The binder covers a largely nonpolar surface of the target, a DUF4280 domain-containing protein. This surface consists mostly of loops rich in proline, methionine and valine, and the 76-residue minibinder lays two helices across it. All structures and outcomes described here come from computational prediction of the interface, not from measurement.

Target sequence: MPQEVVSGAMLMCSFGLVPGVLNVLPLNKAMTGGPPAANIMDHVPMVNIMPFGMCICPANPTVAAATAAAMGVLTPMPCIPVTTAPWTPGSPTVMIGNMPALNNTSICMCTWGGVIQITFPGQVTVQEP

Starting binder: MSDRQAMEALREFAELFIEELTEIEAEHGLSPARMMAYMMEFDRGMVEIVNRNDSEDDLRRELRDYFDRFFARVRQ

Predicted complex (target, then binder):
């Protein structure tokens, strides 16, 4: 069963070198009695999706520039999680702040081509289909 | 101001920040540590601004002013 995702969830990006964190600002109206619950609109770079440390994606402009300066040796640069699209899929039945809730099966795409997945939903007691 | 309006403003300025920071790195170079510090600083400032503003117009005005002051400092 998919699990509810709350602020503090751990994320992984396919091109990121360390786990990221999902941060949910308490602007959402729904609370689980602990950290705020997330919805599919919680995808704002730096505000919701924390950088994944360093990035190795060749399409990341700073990685591309650093790699070129290093004579073609792949050179990681700080992650810039350009996440312009909402998480997908959202819950078919549960709404947080009038938007589909996030669950641990949802993914988000970085513009550079990184696939962002939820590796820990921030809590283990609440499930959402 | 609705939560959607607040988050949309934050998204817009996060994207503007990323564009400007990337341009500065390309033009002058920035160390990884400095890039990470700038991202943390700007993010904290944006969150503080959204928390103290009740209207979308005031929020966007303060975010624009903050963005301009931030990068005036960074580029000097």

On the binder's first helix, D3 and M7 rest against target L27, while L10, R11, F17 and I18 cover the target stretch from V44 to V47. On the second helix, P32, M35 and M36 gather around target P78, and M39 and D43 meet target M46. Each trial makes one or more swaps in the working design, the best variant up to that point.

## Trial 1: R4L/M7W

Against the target, the R4L/M7W variant is predicted to perform far worse than the working design. Before the swaps, binder R4 grazes target M99, and M7 packs against target L27 and V44. Afterwards the binder has no reliable placement. Tryptophan may be too bulky for the methionine's site, but the two swaps cannot be judged separately.

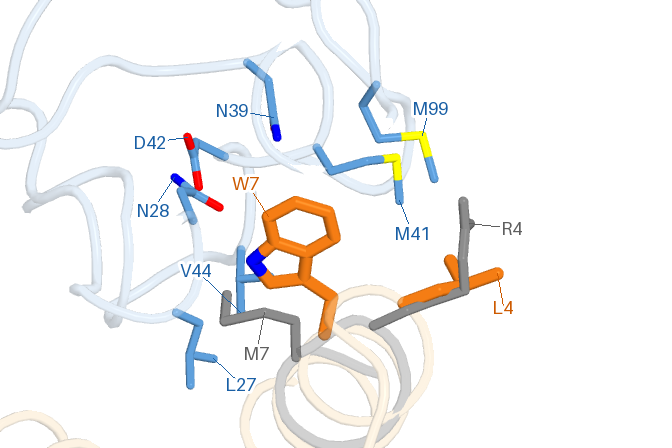
R4L/M7W near target L27, V44 and M99, with old side chains in gray, new ones in orange and target residues in blue. Throughout, dashed lines are the polar contacts of just the one model drawn; the description keeps to bonds found in a majority of the models.

## Trial 2: E15V/F42Y

What E15V/F42Y produces is much weaker predicted binding. Binder E15 only brushes target T84, as F42 does target M46, yet the variant cannot be positioned with confidence. Such light contacts do not explain the loss or show which swap causes it.

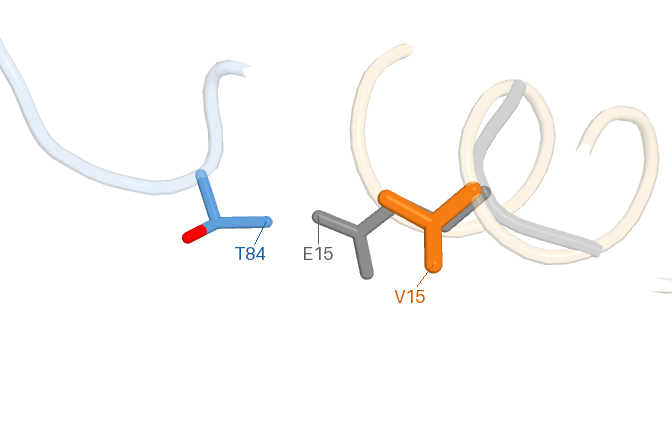
E15V beside target T84.

## Trial 3: L10G

The expectation is that L10G greatly weakens binding. Binder L10 sits against target V47, whereas the variant has no dependable bound arrangement. Glycine removes the nonpolar side chain and tends to loosen helices, and either effect could contribute.

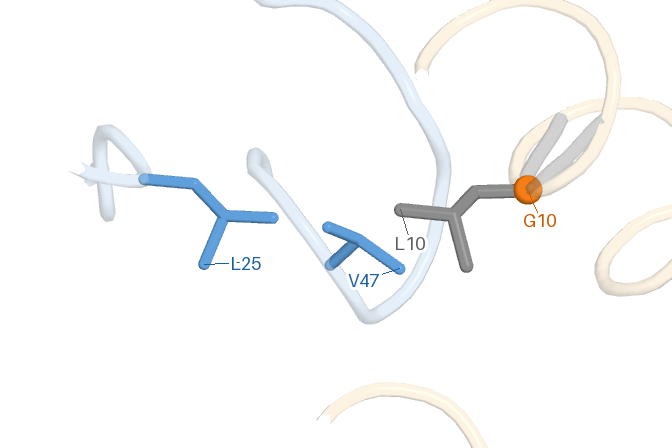
L10G, overlaid on the working design's pose, with target L25 and V47.

## Trial 4: I18M

Modelling indicates that I18M severely weakens the interface. Binder I18 bridges target P45 and I80, and with methionine the binding geometry becomes uncertain. Both side chains are nonpolar, which suggests that the compact, branched shape of isoleucine matters here.

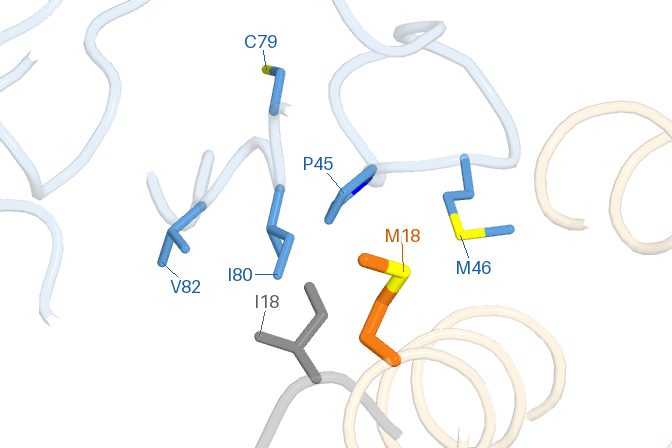
I18M among target P45, M46, I80 and V82.

## Trial 5: A6Y

Carrying A6Y, the binder is expected to bind far more weakly than the working design. Binder A6 lies just within reach of target L27, and no trustworthy complex emerges with tyrosine. A large ring may crowd this end of the first helix against the target.

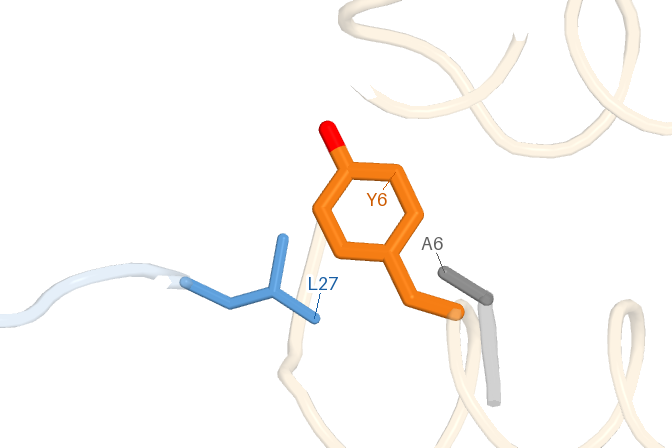
A6Y next to target L27.

## Trial 6: M36L

The M36L variant performs far worse than the working design in the prediction. Binder M36 leans on target P78 from the second helix, while the leucine variant finds no convincing position. Leucine is shorter and branched, so it may lack the reach or flexibility that this site needs.

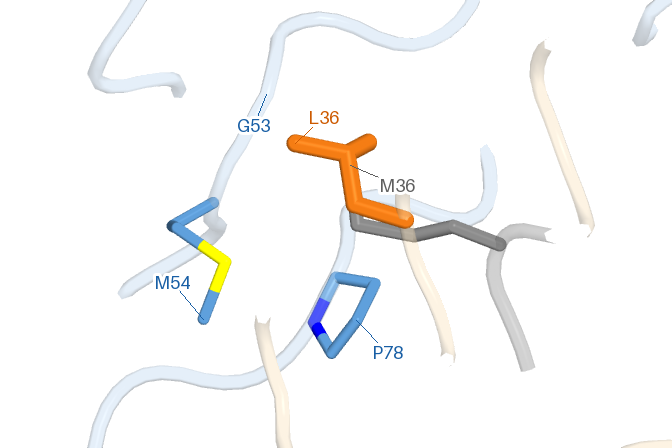
M36L with target G53, M54 and P78.

## Trial 7: M7V

M7V yields much weaker computed binding. Binder M7 spans target L27 and V44, but the valine variant cannot be placed reliably. Valine is probably too short to span them, and it is also less suited to a helix.

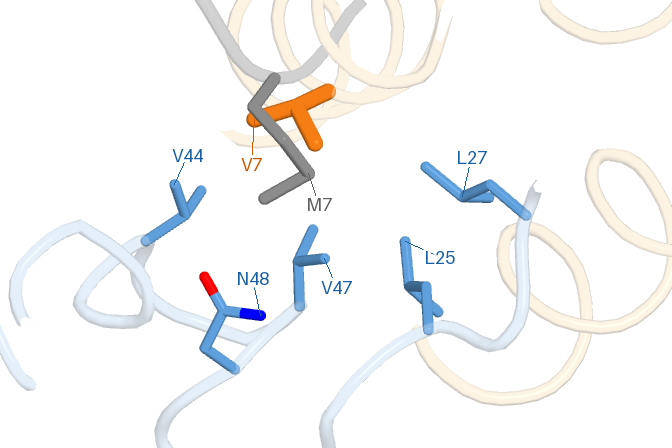
M7V facing target L25, L27, V44 and V47.

## Trial 8: L10F

L10F is expected to weaken binding sharply. The packing of binder L10 against target V47 gives way to an uncertain complex. Since glycine also fares badly, the position seems to call for a nonpolar side chain of intermediate size.

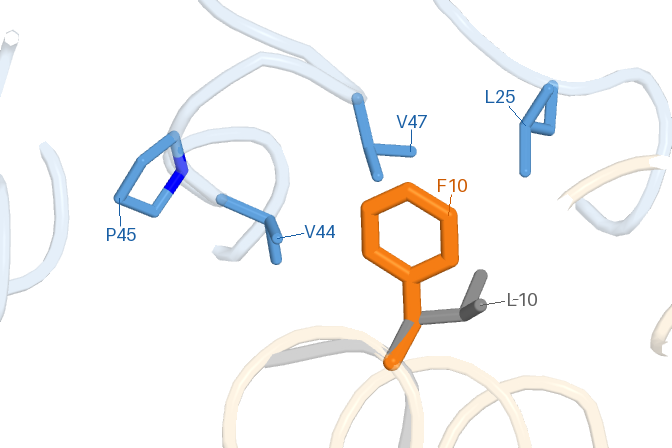
L10F, overlaid on the working design's pose, with target L25, V44, P45 and V47.

## Trial 9: M36W/V47M

In the model, M36W/V47M weakens the interface. Binder residue 36 moves from target P78 to P51 and G53, and binder residue 47 moves from target L25 to V47. Nearby, binder M40 gains target P51, while M39 loses target M46. The new packing along the second helix apparently fails to repay what is lost, though neither swap can be blamed alone.

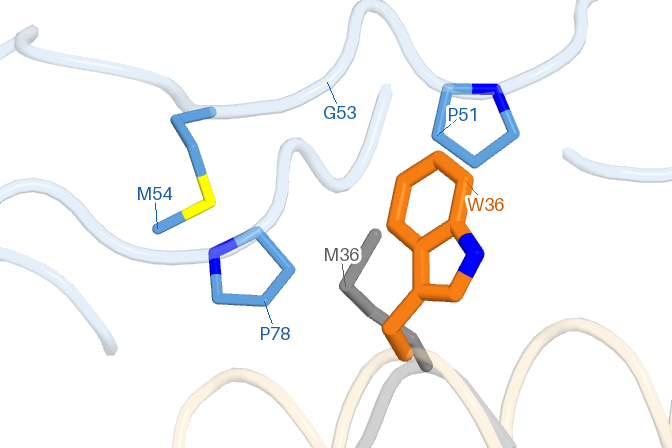
M36W among target P51, G53, M54 and P78.

## Trial 10: M7T

With M7T, the binder is predicted to bind more weakly than the working design, which is still the starting sequence. Methionine's contacts with target L27 and V44 again give way to an unreliable placement. Threonine is short like valine, supporting the inference that binder position 7 needs a long, flexible side chain.

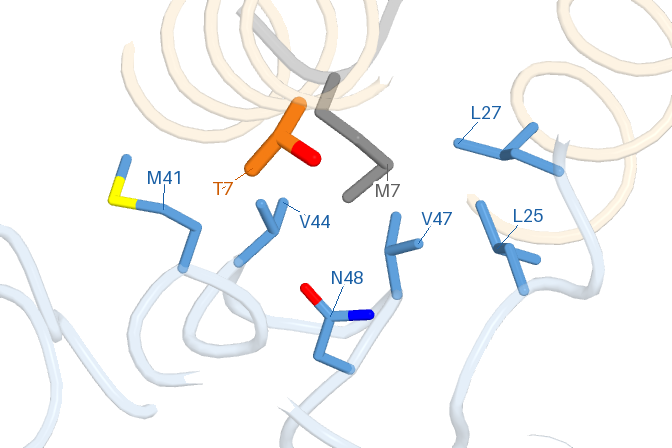
M7T facing target L27, M41, V44 and V47.

## Trial 11: T22I

Against the target, the T22I variant is predicted to perform far better than the working design. Binder T22, on the first helix, only skims target T62 and I80. Isoleucine packs against target P61, I80 and W112, and binder P32 gains a contact with target M77. The swap keeps threonine's branching but replaces its hydroxyl with a larger hydrocarbon group, which probably fills this nonpolar patch without the cost of burying a polar atom. T22I is carried forward.

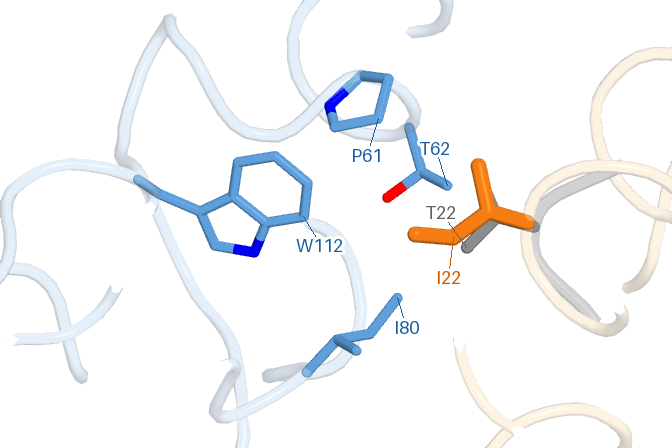
T22I with target P61, T62, I80 and W112.

## Trial 12: R11Q/N51M

What R11Q/N51M produces is tighter predicted binding. Binder Q11 keeps arginine's contact with target V44 and adds a hydrogen bond to the backbone of target T83. Binder N51 grazes target L27, and M51 lightly meets both P26 and L27. Elsewhere, binder A14, M35 and V47 gain target P45, T62 and V47 respectively, while M7 loses target V44.

Glutamine's amide is a plausible partner for exposed loop backbone, and methionine may suit the nonpolar edge, but their contributions are not isolated. Both swaps join the working design.

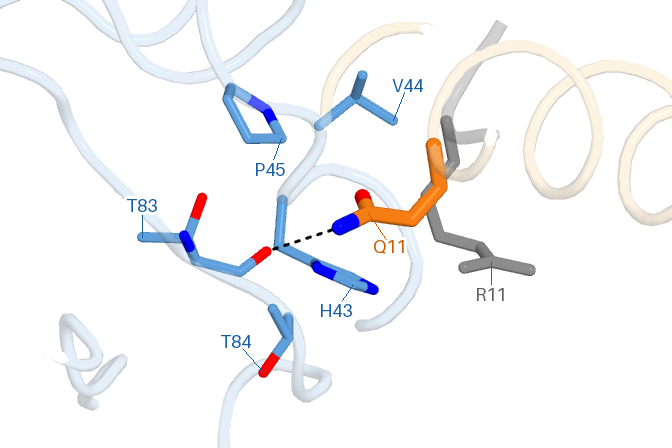
R11Q near target V44, P45, T83 and T84.

## Trial 13: A6L/I18R

Modelling indicates that A6L/I18R weakens the interface. Binder L6 packs against target L27, which alanine only brushes, and R18 keeps target I80 and V82 but gives up P45. Binder D3 loses its contacts with target L27 and N28, including a hydrogen bond. New contacts from binder M7, Q11 and I22 to target V44, P45 and T62, respectively, do not make up the difference. The cause could be a charge in a nonpolar site, leucine displacing D3, or both, and the pair is dropped.

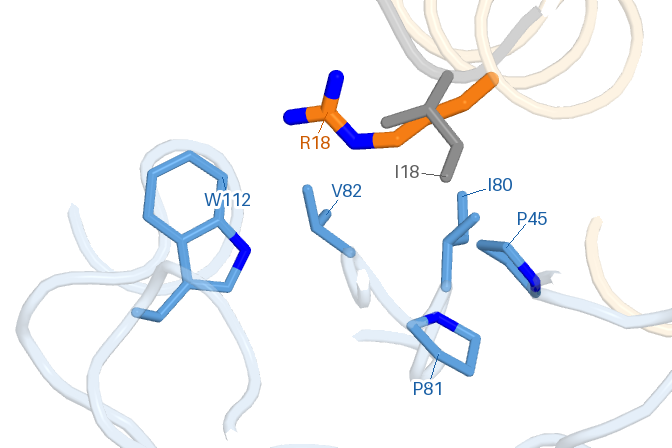
I18R among target P45, I80, V82 and W112.

## Trial 14: D43G

Carrying D43G, the binder is expected to bind more strongly than the working design. Binder D43 presses on target M46, whereas glycine makes only faint contact with target M46 and V47. Meanwhile binder I18 gains target M46, and M36 gains target P51 and G53. Removing a carboxylate from a nonpolar surface may let the helices settle closer, outweighing glycine's usual cost in a helix. D43G is kept.

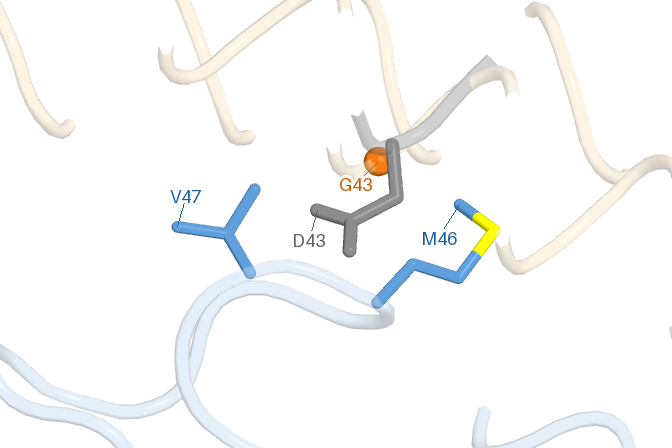
D43G beside target M46 and V47.

## Trial 15: D3E

The D3E variant is predicted to perform on par with the working design. Both side chains rest on target L27, but the hydrogen bond shifts from target N28 to N39, and the longer glutamate approaches the like-charged target D42. One hydrogen bond seems to stand in for the other, with little net cost from repulsion. The working design retains D3.

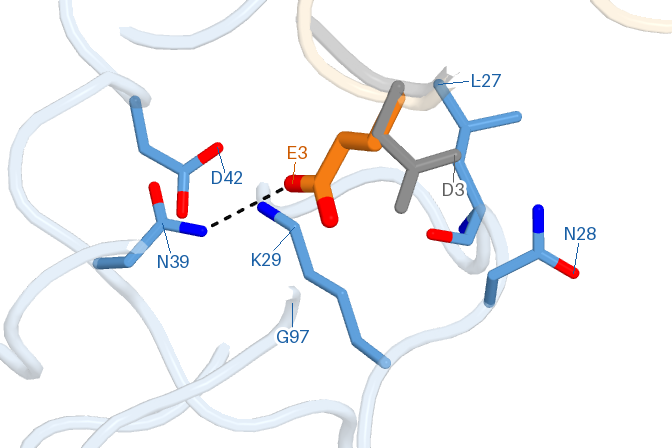
D3E near target L27, N28, N39 and D42.

## Trial 16: V47L

V47L leaves computed binding essentially unaltered. Binder V47 touches target L25 and V47, while leucine keeps only L25. This second-helix site appears to tolerate a modest change in aliphatic shape, and the swap is not adopted.

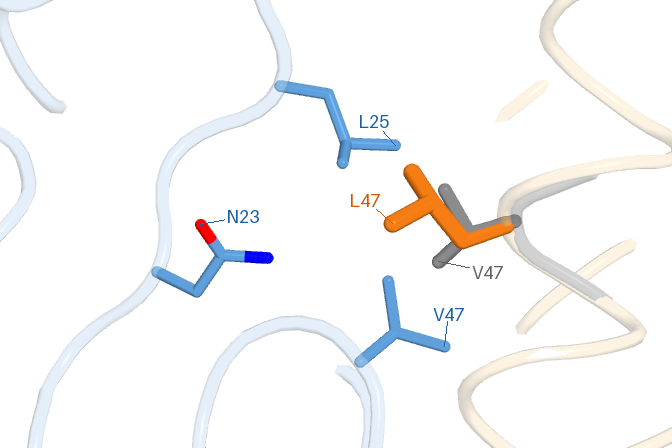
V47L with target N23, L25 and V47.

## The resulting design and the target's preferences

The best design overall carries R11Q/T22I/D43G/N51M and is predicted to bind far better than the start.

Final binder: MSDRQAMEALQEFAELFIEELIEIEAEHGLSPARMMAYMMEFGRGMVEIVMRNDSEDDLRRELRDYFDRFFARVRQ

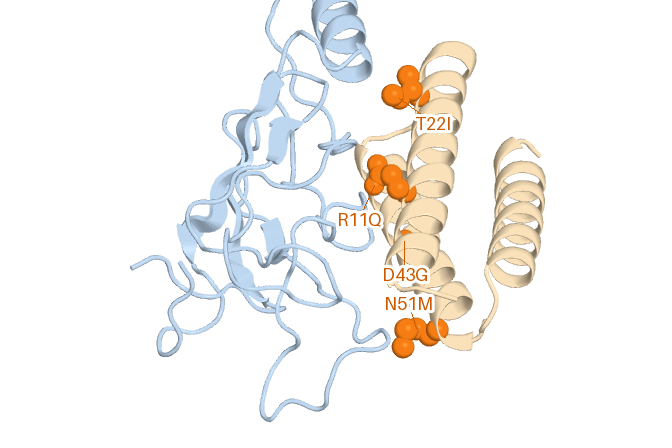
The final complex, with the target in pale blue, the binder in pale orange and side chains that differ from the start as orange spheres.

The predictions favor a binder with a closely fitted nonpolar face. On the first helix, that means isoleucine at position 22 against target P61, I80 and W112, and another at 18 against target P45, M46, I80 and V82. It also means a mid-sized leucine at 10 and a flexible methionine at 7, near target V44 and L27 respectively. Polar residues fit where they find hydrogen bonds: either acidic residue serves at 3, and glutamine at 11 is favored together with methionine at 51.

On the second helix, the predictions favor methionine at 36 near target P51 and P78, glycine over aspartate at 43, and valine or leucine at 47. They argue against shortening the side chains at 7, 10 or 36, placing aromatic rings at 6 or 10, and replacing the branched residue at 18 with methionine. Added hydrophobicity alone is not enough, because the size and shape of each side chain also appear to matter on these loops.